Student: The site I am looking at features a phenylalanine on one of the target's helices, an aromatic ring for a binder to lean on. The target is a nicotinamidase-related amidase from Pseudomonadota: MTLHQFDHDIDPGRTALVLIECQNEWLAPDGKLQLVIEDRPQFERAAKGALTLLQLARDAQMSVAHVGLRFAEGHPEMGAGGFGLRGAIKQFGTFPSASPASEFAPGFTPRTGEFVVRGRVGGSAFAGSNLDIWLRNNAIDTVILAGFALHVCVESSLRAAHDLGYFSYVAQDATAAFNSAQRKHVLDDVVPHFGKALSNANLQSLLSTFQELSA

The starting design is a 66-residue minibinder: GAGNTAFAKKYPQKSKILRSTVAEYRERNKDLPEKEQREGIDEMIDQLKGVLLDEEDAKSAKEDVS

Here is the predicted structure of the unmutated complex.
């Protein structure tokens, strides 16, 4: 299946890596979102894979957007909460802006020239945020989505990016669901309708080929 | 007691995180009657049933938190 991953030429100058929630609330040993991880090996592989992917993007001078959640004291952005993701955020008190839990985890510190997305209040990286306008103003037409959770915020962002007209990739080595069944469903049944799955190895190969053809 | 339940033995780190999370919830909601605080804590734990916990684990987790 590697040949199918070359149908769209990934141009690093028109591509952004979008890192979703690479924050301590997921990645620190005491992060509240450790409560939802059932498939720990998948999660640990994805965290390491996201660090590798970030390095690949930086080496290729690809645009990088860091997308987190951060809520004011009392989570007023969630209102009364309710059910689903907004309810869980409010009730568990995740990503309070004044907490180390909301800081980007070690290895994911944004560098000068990388973009820290602001305004996000929903499951999608685009929801209420300045991500779309930043992508457009920087002539980005392709996004690589990495981070957590694959079947929640990554999937929501994939669907939104597709509807906004981006060529969208899900970084299969840099994303994790809570369990293996959720991961299999998203990668096999959802991703093909909105984009393509992309391995770190395939991206590295595509970037190496691009450099040789551009020399 | 807290920290000595089947849940705490099965998931010692998650038990620690959940107890801390519940303590924060109680502080944020200290003006609510105890019954309402308990209902909210039970709802929090019930959300974990669809992710990690079966019914037996969820009952034990509810006993584990104060």
């Amino acid at each position: 299946m590697t040949l199918h991953q070359f149908d769209h030429d990934i141009d690093p100058g028109r591509t952004a890596l979008v890192l979703i929630e690479c924050q301590n609330e997921w990645l620190a040993p005491d992060g509240k979102l450790q409560l939802v991880i059932e498939d720990r090996p998948q999660f640990e592989r994805a965290a390491k894979g996201a660090l590798t992917l970030l390095q690949l993007a930086r080496d290729a001078q690809m645009s990088v957007a860091h997308v987190g959640l951060r809520f004011a004291e009392g989570h007023p952005e969630m209102g009364a909460g309710g059910f689903g993701l907004r309810g869980a955020i409010k009730q568990f008190g995740t990503f309070p802006s004044a907490s180390p839990a909301s800081e980007f985890a070690p290895g994911f510190t944004p560098r000068t020239g990388e973009f820290v997305v602001r305004g996000r209040v929903g499951g999608s990286a685009f929801a209420g945020s300045n991500l779309d306008i930043w992508l457009r103003n920087n002539a980005i037409d392709t996004v690589i989505l990495a981070g957590f959770a694959l079947h929640v915020c990554v999937e929501s962002s994939l669907r939104a990016a597709h509807d906004l007209g981006y060529f969208s990739y899900v970084a299969q080595d840099a994303t994790a669901a809570f369990n293996s069944a959720q991961r299999k469903h998203v990668l096999d049944d959802v991703v093909p309708h909105f984009g393509k799955a992309l391995s770190n190895a395939n991206l590295q190969s595509l970037l190496s080929t691009f450099q040789e053809l551009s020399a | 007691g807290a920290g000595n339940t089947a849940f705490a033995k099965k998931y010692p780190q998650k038990s620690k995180i959940l107890r801390s999370t519940v303590a924060e919830y109680r502080e944020r909601n200290k003006d609510l009657p105890e019954k309402e605080q308990r209902e909210g804590i039970d709802e929090m734990i019930d959300q974990l049933k669809g992710v990690l916990l079966d019914e037996e684990d969820a009952k034990s987790a509810k006993e584990d938190v104060s």

How do they meet?

Tutor: Binder helix 2 lies along target residues Pro29 to Leu35, while helix 3 covers the target's Gln91 and that ring, Phe92. The following binder loop reaches target Val36 and Phe178. Every structure and outcome here is computed, so however believable, none is a measurement. Each step mutates the running best, initially the starting design.

Student: What do Arg28Glu in helix 2 and Met44Leu in helix 3 do?

Tutor: They are expected to hurt badly. Arg28 hydrogen-bonds to the target's Gln91 backbone, which glutamate cannot do by donating a hydrogen. Leu44 still rests against target Gln91 and Phe92, as methionine does. The lost bond is a plausible cause, but neither mutation is isolated.

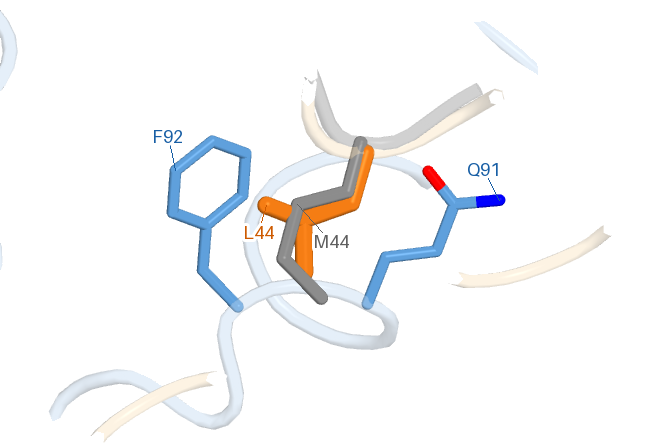
Met44Leu beside target Gln91 and Phe92, with the old side chain gray, the new one orange and target residues blue. Each close-up shows one of several predicted models, with close polar atoms joined by dashes; the discussion ignores those that don't recur across predictions.

Student: And Gln13Lys, Lys14Gln and Thr21Val, along helix 2?

Tutor: The prediction hardly moves. Lys13 trades a hydrogen bond to the target's Pro29 backbone for one to Gln34, but approaches the like-charged target Arg40. Gln14 keeps target Leu35 while losing the bond to Ile37's backbone. Val21, shaped like threonine, preserves its packing. None is kept.

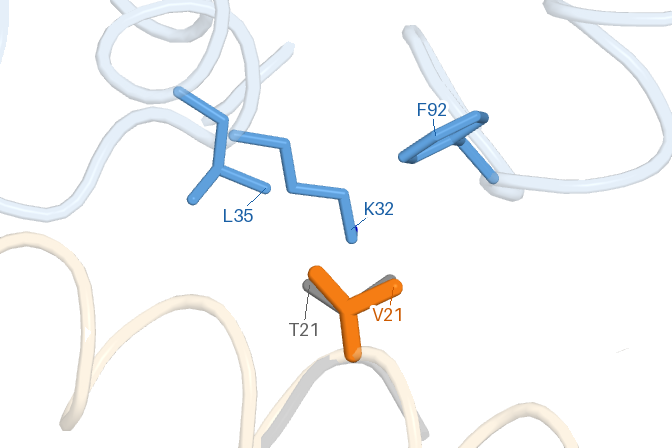
Thr21Val with target Lys32, Leu35 and Phe92.

Student: What about Lys14Ile, with Val51Asn in the loop?

Tutor: No real change is predicted, so neither carries forward. Ile14 gives up the backbone bond but packs against target Gln34 and Leu35. Polar Asn51 loosens valine's hold on target Val36 and Phe178, while binder Leu48 gains Leu35. These shifts may cancel.

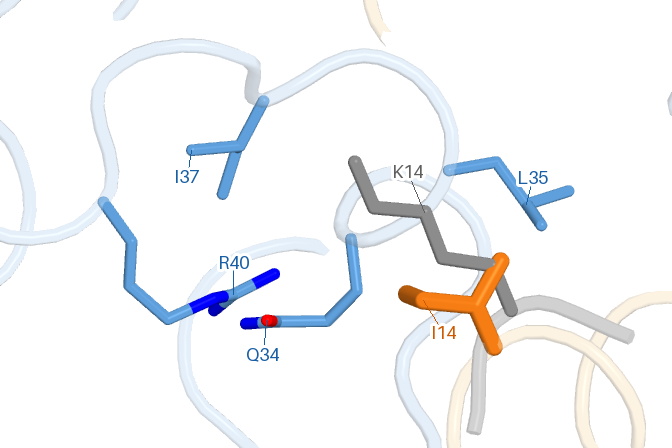
Lys14Ile with target Gln34, Leu35, Ile37 and Arg40.

Student: Gly40Val in helix 3 and Leu52Thr in the loop?

Tutor: The modelled interface improves, making this the running best. Leu52 only grazes the target, whereas Thr52 hydrogen-bonds to its Leu35 backbone and nestles against Val36, Ile37 and Glu38. A small hydroxyl side chain seems suited to that exposed backbone. Val40 replaces glycine's backbone bond to target Gln91 with packing, so the credit is uncertain.

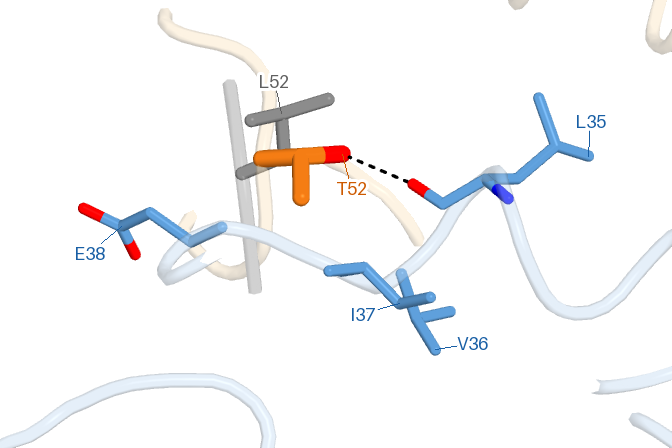
Leu52Thr with target Leu35, Val36, Ile37 and Glu38.

Student: How do Glu24Asp in helix 2 and Arg38Lys in helix 3 fare?

Tutor: They are predicted to be neutral and are left behind. The shorter Asp24 loses the salt bridge to target Lys32, while binder Arg28 gains a bond to the target's Lys90 backbone. Position 38 makes no lasting contact either way. The bridge looks dispensable.

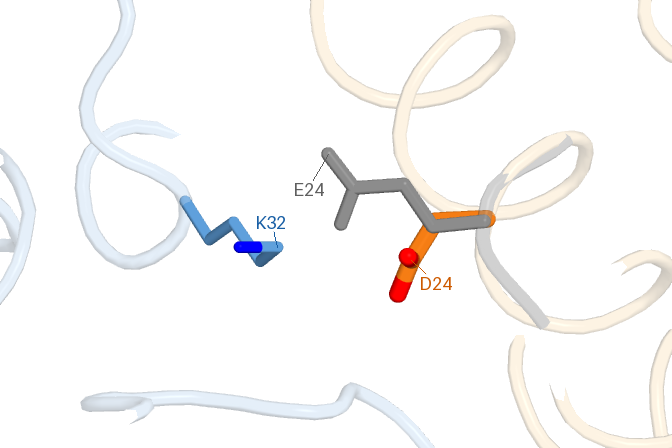
Glu24Asp with target Lys32.

Student: Suppose we combine Arg28Tyr, Met44Leu and Leu48Gln.

Tutor: That brings a large predicted loss. Arg28's backbone bond and Met44's packing, both at target Gln91, are put at risk, and helix 3 turns more polar at position 48, near target Phe92. No reliable pose emerges, so the new contacts are unknown.

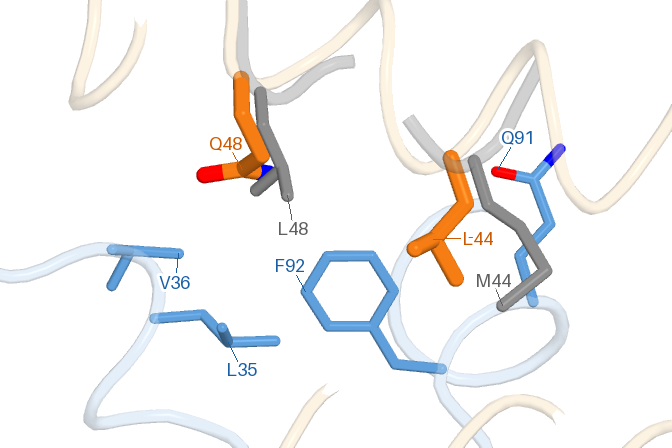
Met44Leu and Leu48Gln with target Leu35, Val36, Gln91 and Phe92.

Student: Ile17Met and Glu24Asp, plus Glu43Val in helix 3?

Tutor: The modelled interface deteriorates sharply. Ile17 fits against target Asp30, Gln34 and Leu35; methionine misses Asp30, and binder Gln13 and Lys14 lose their hydrogen bonds. Position 43 barely reaches the target either way, and Asp24 is tolerated earlier, so I suspect the loss of isoleucine's branched shape.

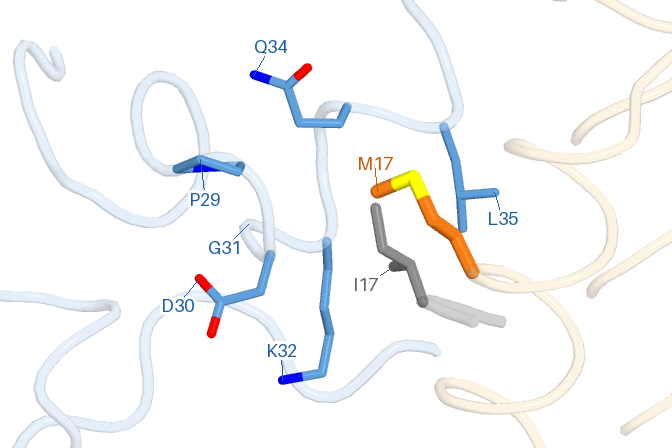
Ile17Met with target Pro29, Asp30, Lys32, Gln34 and Leu35.

Student: What happens with Lys14Val, Thr21Ser and Val51Glu?

Tutor: They are expected to hurt greatly, leaving no trustworthy pose. Valine cannot make Lys14's backbone bond, and serine offers less to pack against target Lys32 and Phe92. Glu51 would put a charge by the target's nonpolar Val36 and Phe178 and acidic Glu38. Any of these could contribute.

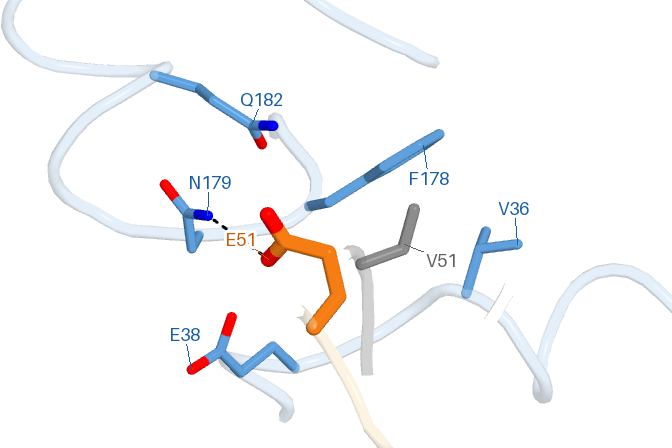
Val51Glu with target Val36, Glu38 and Phe178.

Student: Met44Gln and Leu48Ala, both in helix 3?

Tutor: A heavy loss is predicted, and the binder has no dependable placement. Met44 becomes polar and Leu48 shrinks, which probably strips nonpolar cover from around target Phe92.

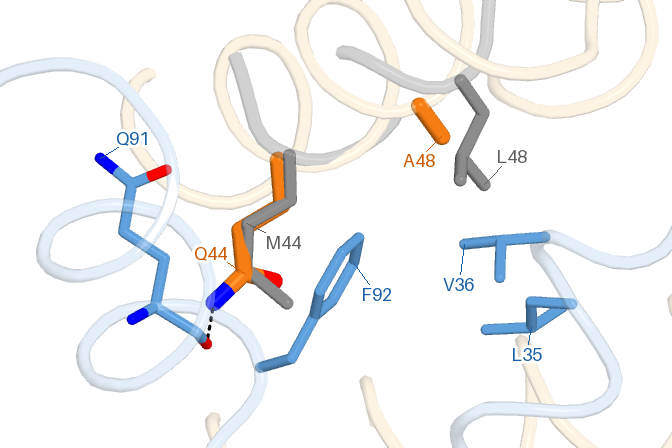
Met44Gln and Leu48Ala with target Leu35, Val36, Gln91 and Phe92.

Student: How about Glu24Gln, Arg28Gln and Glu43Trp?

Tutor: These are expected to hurt. Gln24 still hydrogen-bonds to target Lys32, and Trp43 adds packing on target Gly87 and Gln91. But Gln28 falls out of contact, and binder Gln47 loses its bond to Gln91. The added bulk apparently fails to make up for those bonds.

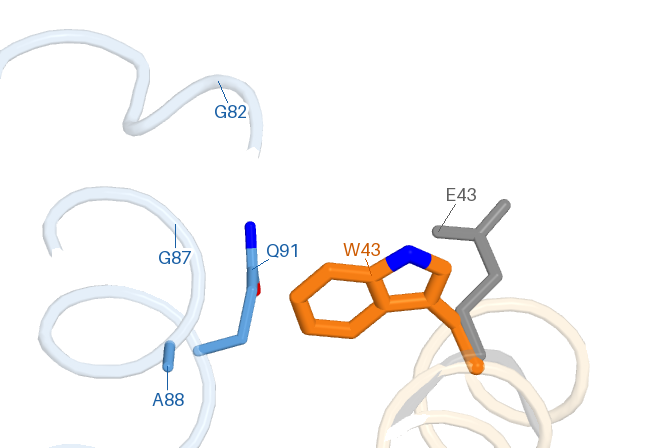
Glu43Trp with target Gly82, Gly87, Ala88 and Gln91.

Student: And Met44Gln, Leu48Tyr and Thr52Lys?

Tutor: The modelled interface deteriorates severely, with no credible pose to inspect. Met44's nonpolar packing and Thr52's snug backbone bond are both at stake, and tyrosine may crowd position 48. Their shares cannot be separated.

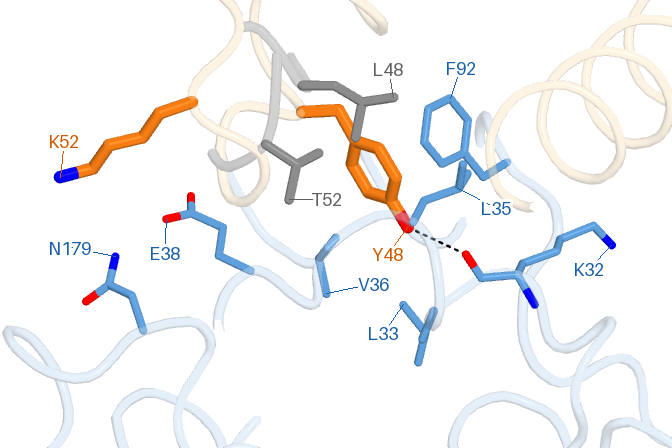
Thr52Lys and Leu48Tyr with target Leu35, Val36, Glu38 and Phe92.

Student: What do Lys14Tyr, Glu24Asp and Val40Gly give?

Tutor: A predicted gain, and all enter the running best. Tyr14 packs on target Leu35 and hydrogen-bonds to its backbone, replacing lysine's bond to Ile37. Gly40 regains its backbone bond to target Gln91, while Asp24 gives up the salt bridge. Binder Arg28 adds target Lys90, Gln47 regains Phe92, and Leu48 settles on Leu35. Tyrosine's ring and hydroxyl plausibly suit this spot, though no mutation is isolated.

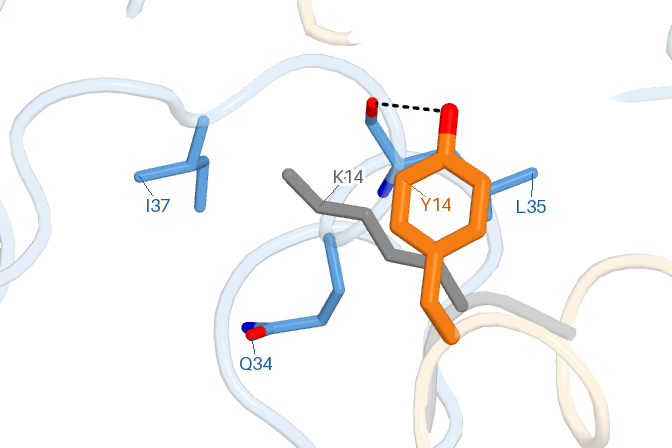
Lys14Tyr with target Gln34, Leu35 and Ile37.

Student: Ala2Pro near the N-terminus, with Gln47Ser in helix 3?

Tutor: The modelled interface holds level, and neither is kept. Position 2 stays clear of the target. Ser47 retains little of glutamine's contact with target Phe92, but binder Thr21 shifts its packing onto that ring, perhaps compensating.

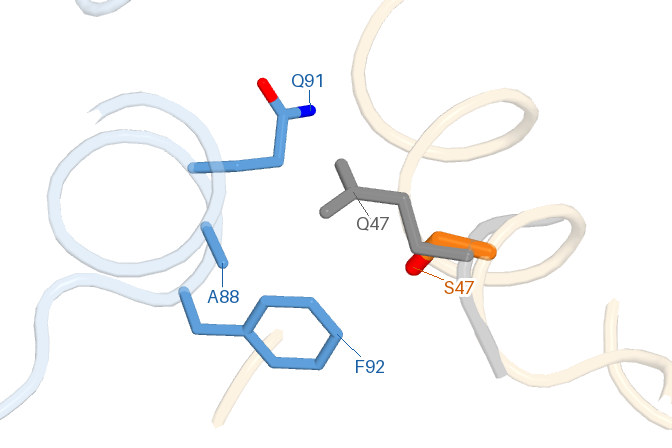
Gln47Ser with target Ala88, Gln91 and Phe92.

Student: And Ala2Pro with Asp57Glu in helix 4?

Tutor: They are expected to make no difference, so the running best stands. Neither position has a steady contact with the target, before or after.

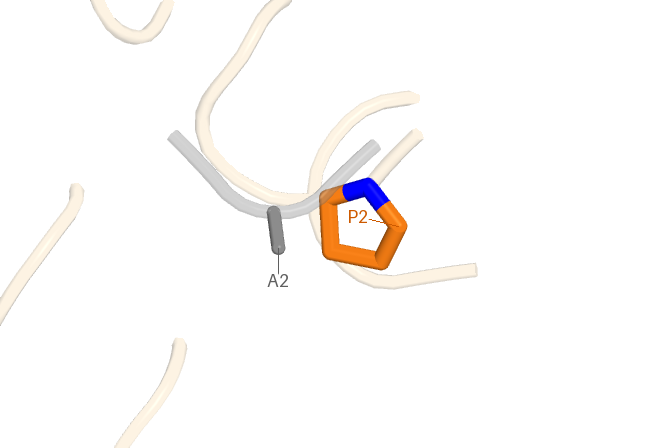
Ala2Pro, with no target residue near enough to draw.

Student: Leu18Phe in helix 2 and Ile41Leu in helix 3?

Tutor: The predicted loss is steep, and no convincing pose remains. Leu18 sits against target Leu35, where a larger ring may not fit. Ile41 has no regular target contact, but changing it could disturb the binder's own packing.

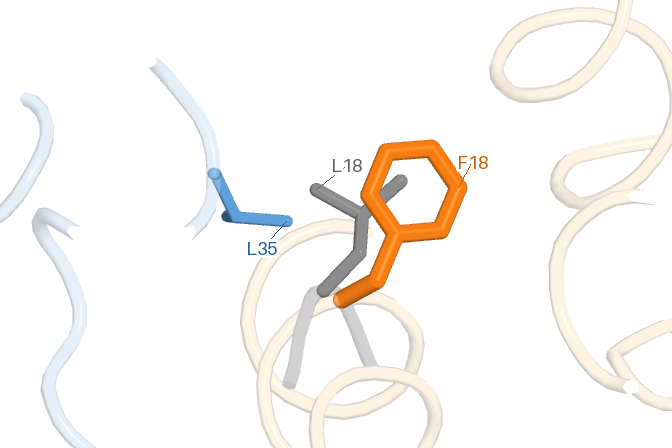
Leu18Phe with target Leu35.

Student: What of Ile17Thr and Tyr25Leu, both in helix 2?

Tutor: They are expected to hurt considerably. The smaller, polar Thr17 keeps target Leu35 but loses Asp30 and Gln34. The pose shifts, and binder Val51 leaves target Phe178. Position 25 only brushes target Gln91 either way, so suspicion again falls on replacing Ile17, although Tyr25 might support the fold.

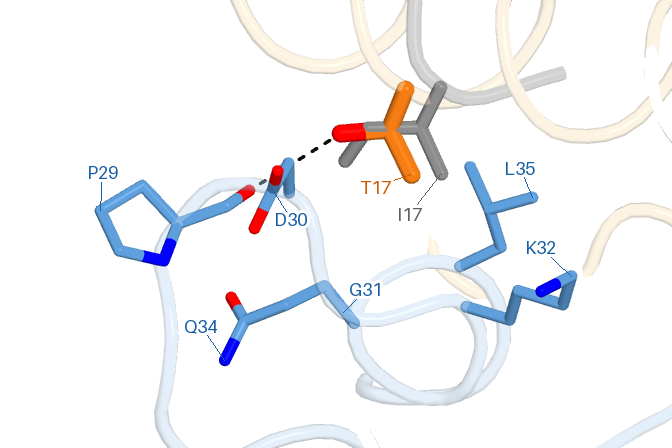
Ile17Thr with target Pro29, Asp30, Lys32, Gln34 and Leu35.

Student: Tyr14Met, Leu48Ile and Thr52Lys?

Tutor: The modelled interface deteriorates a great deal. Met14 packs on target Gln34 and Leu35 without tyrosine's hydrogen bond, Ile48 loses target Phe92, and Lys52 makes none of threonine's contacts. Binder Gly50 gains a backbone bond to Leu35, but Val51 lets go, suggesting that the loop has lost its anchoring.

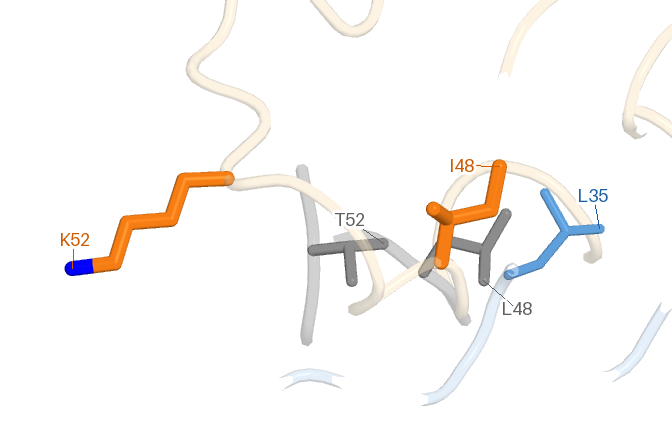
Thr52Lys and Leu48Ile with target Leu35, the old binder laid onto the new pose.

Student: And Tyr14Met, Thr21His and Arg28Ser?

Tutor: Here a major loss is predicted, with the pose unresolved. Methionine lacks Tyr14's hydroxyl, serine is probably too short for Arg28's bonds to the target's Lys90 and Gln91 backbone, and histidine may crowd target Lys32.

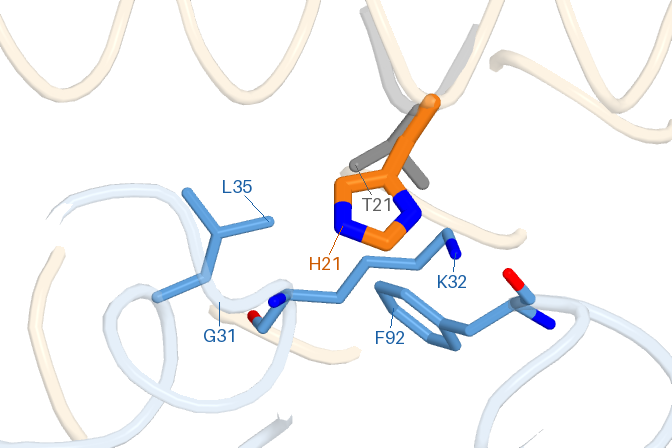
Thr21His with target Gly31, Lys32, Leu35 and Phe92, the variant laid onto the earlier design's pose.

Student: Which design comes out best overall?

Tutor: The one carrying Lys14Tyr, Glu24Asp and Leu52Thr, with Gly40 restored. It is predicted to be far better than the start, with a confidently modelled interface: GAGNTAFAKKYPQYSKILRSTVADYRERNKDLPEKEQREGIDEMIDQLKGVTLDEEDAKSAKEDVS

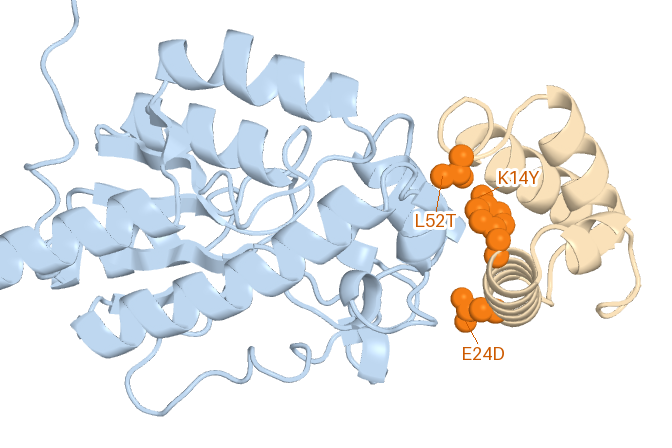
The final complex, target pale blue and binder pale orange, with side chains that differ from the start as orange spheres.

Student: So what does this target want from a binder?

Tutor: The predictions favor surrounding target Leu35 with binder Ile17, Leu18 and Leu48, while Tyr14 and Thr52 hydrogen-bond to its backbone. Around target Gln91 and Phe92, they favor flexible, nonpolar Met44, Gly40's backbone bond, and a long donor, Arg28, reaching the target backbone. Binder position 21 suits a small branched side chain, and Val51 covers target Val36 and Phe178. The salt bridge from binder position 24 seems optional.

They disfavor replacing binder Ile17, Arg28 or Met44, adding bulk at 18 or 21, reshaping Leu48, and putting charges at 51 or 52. Because these mutations come in groups, each preference remains an inference.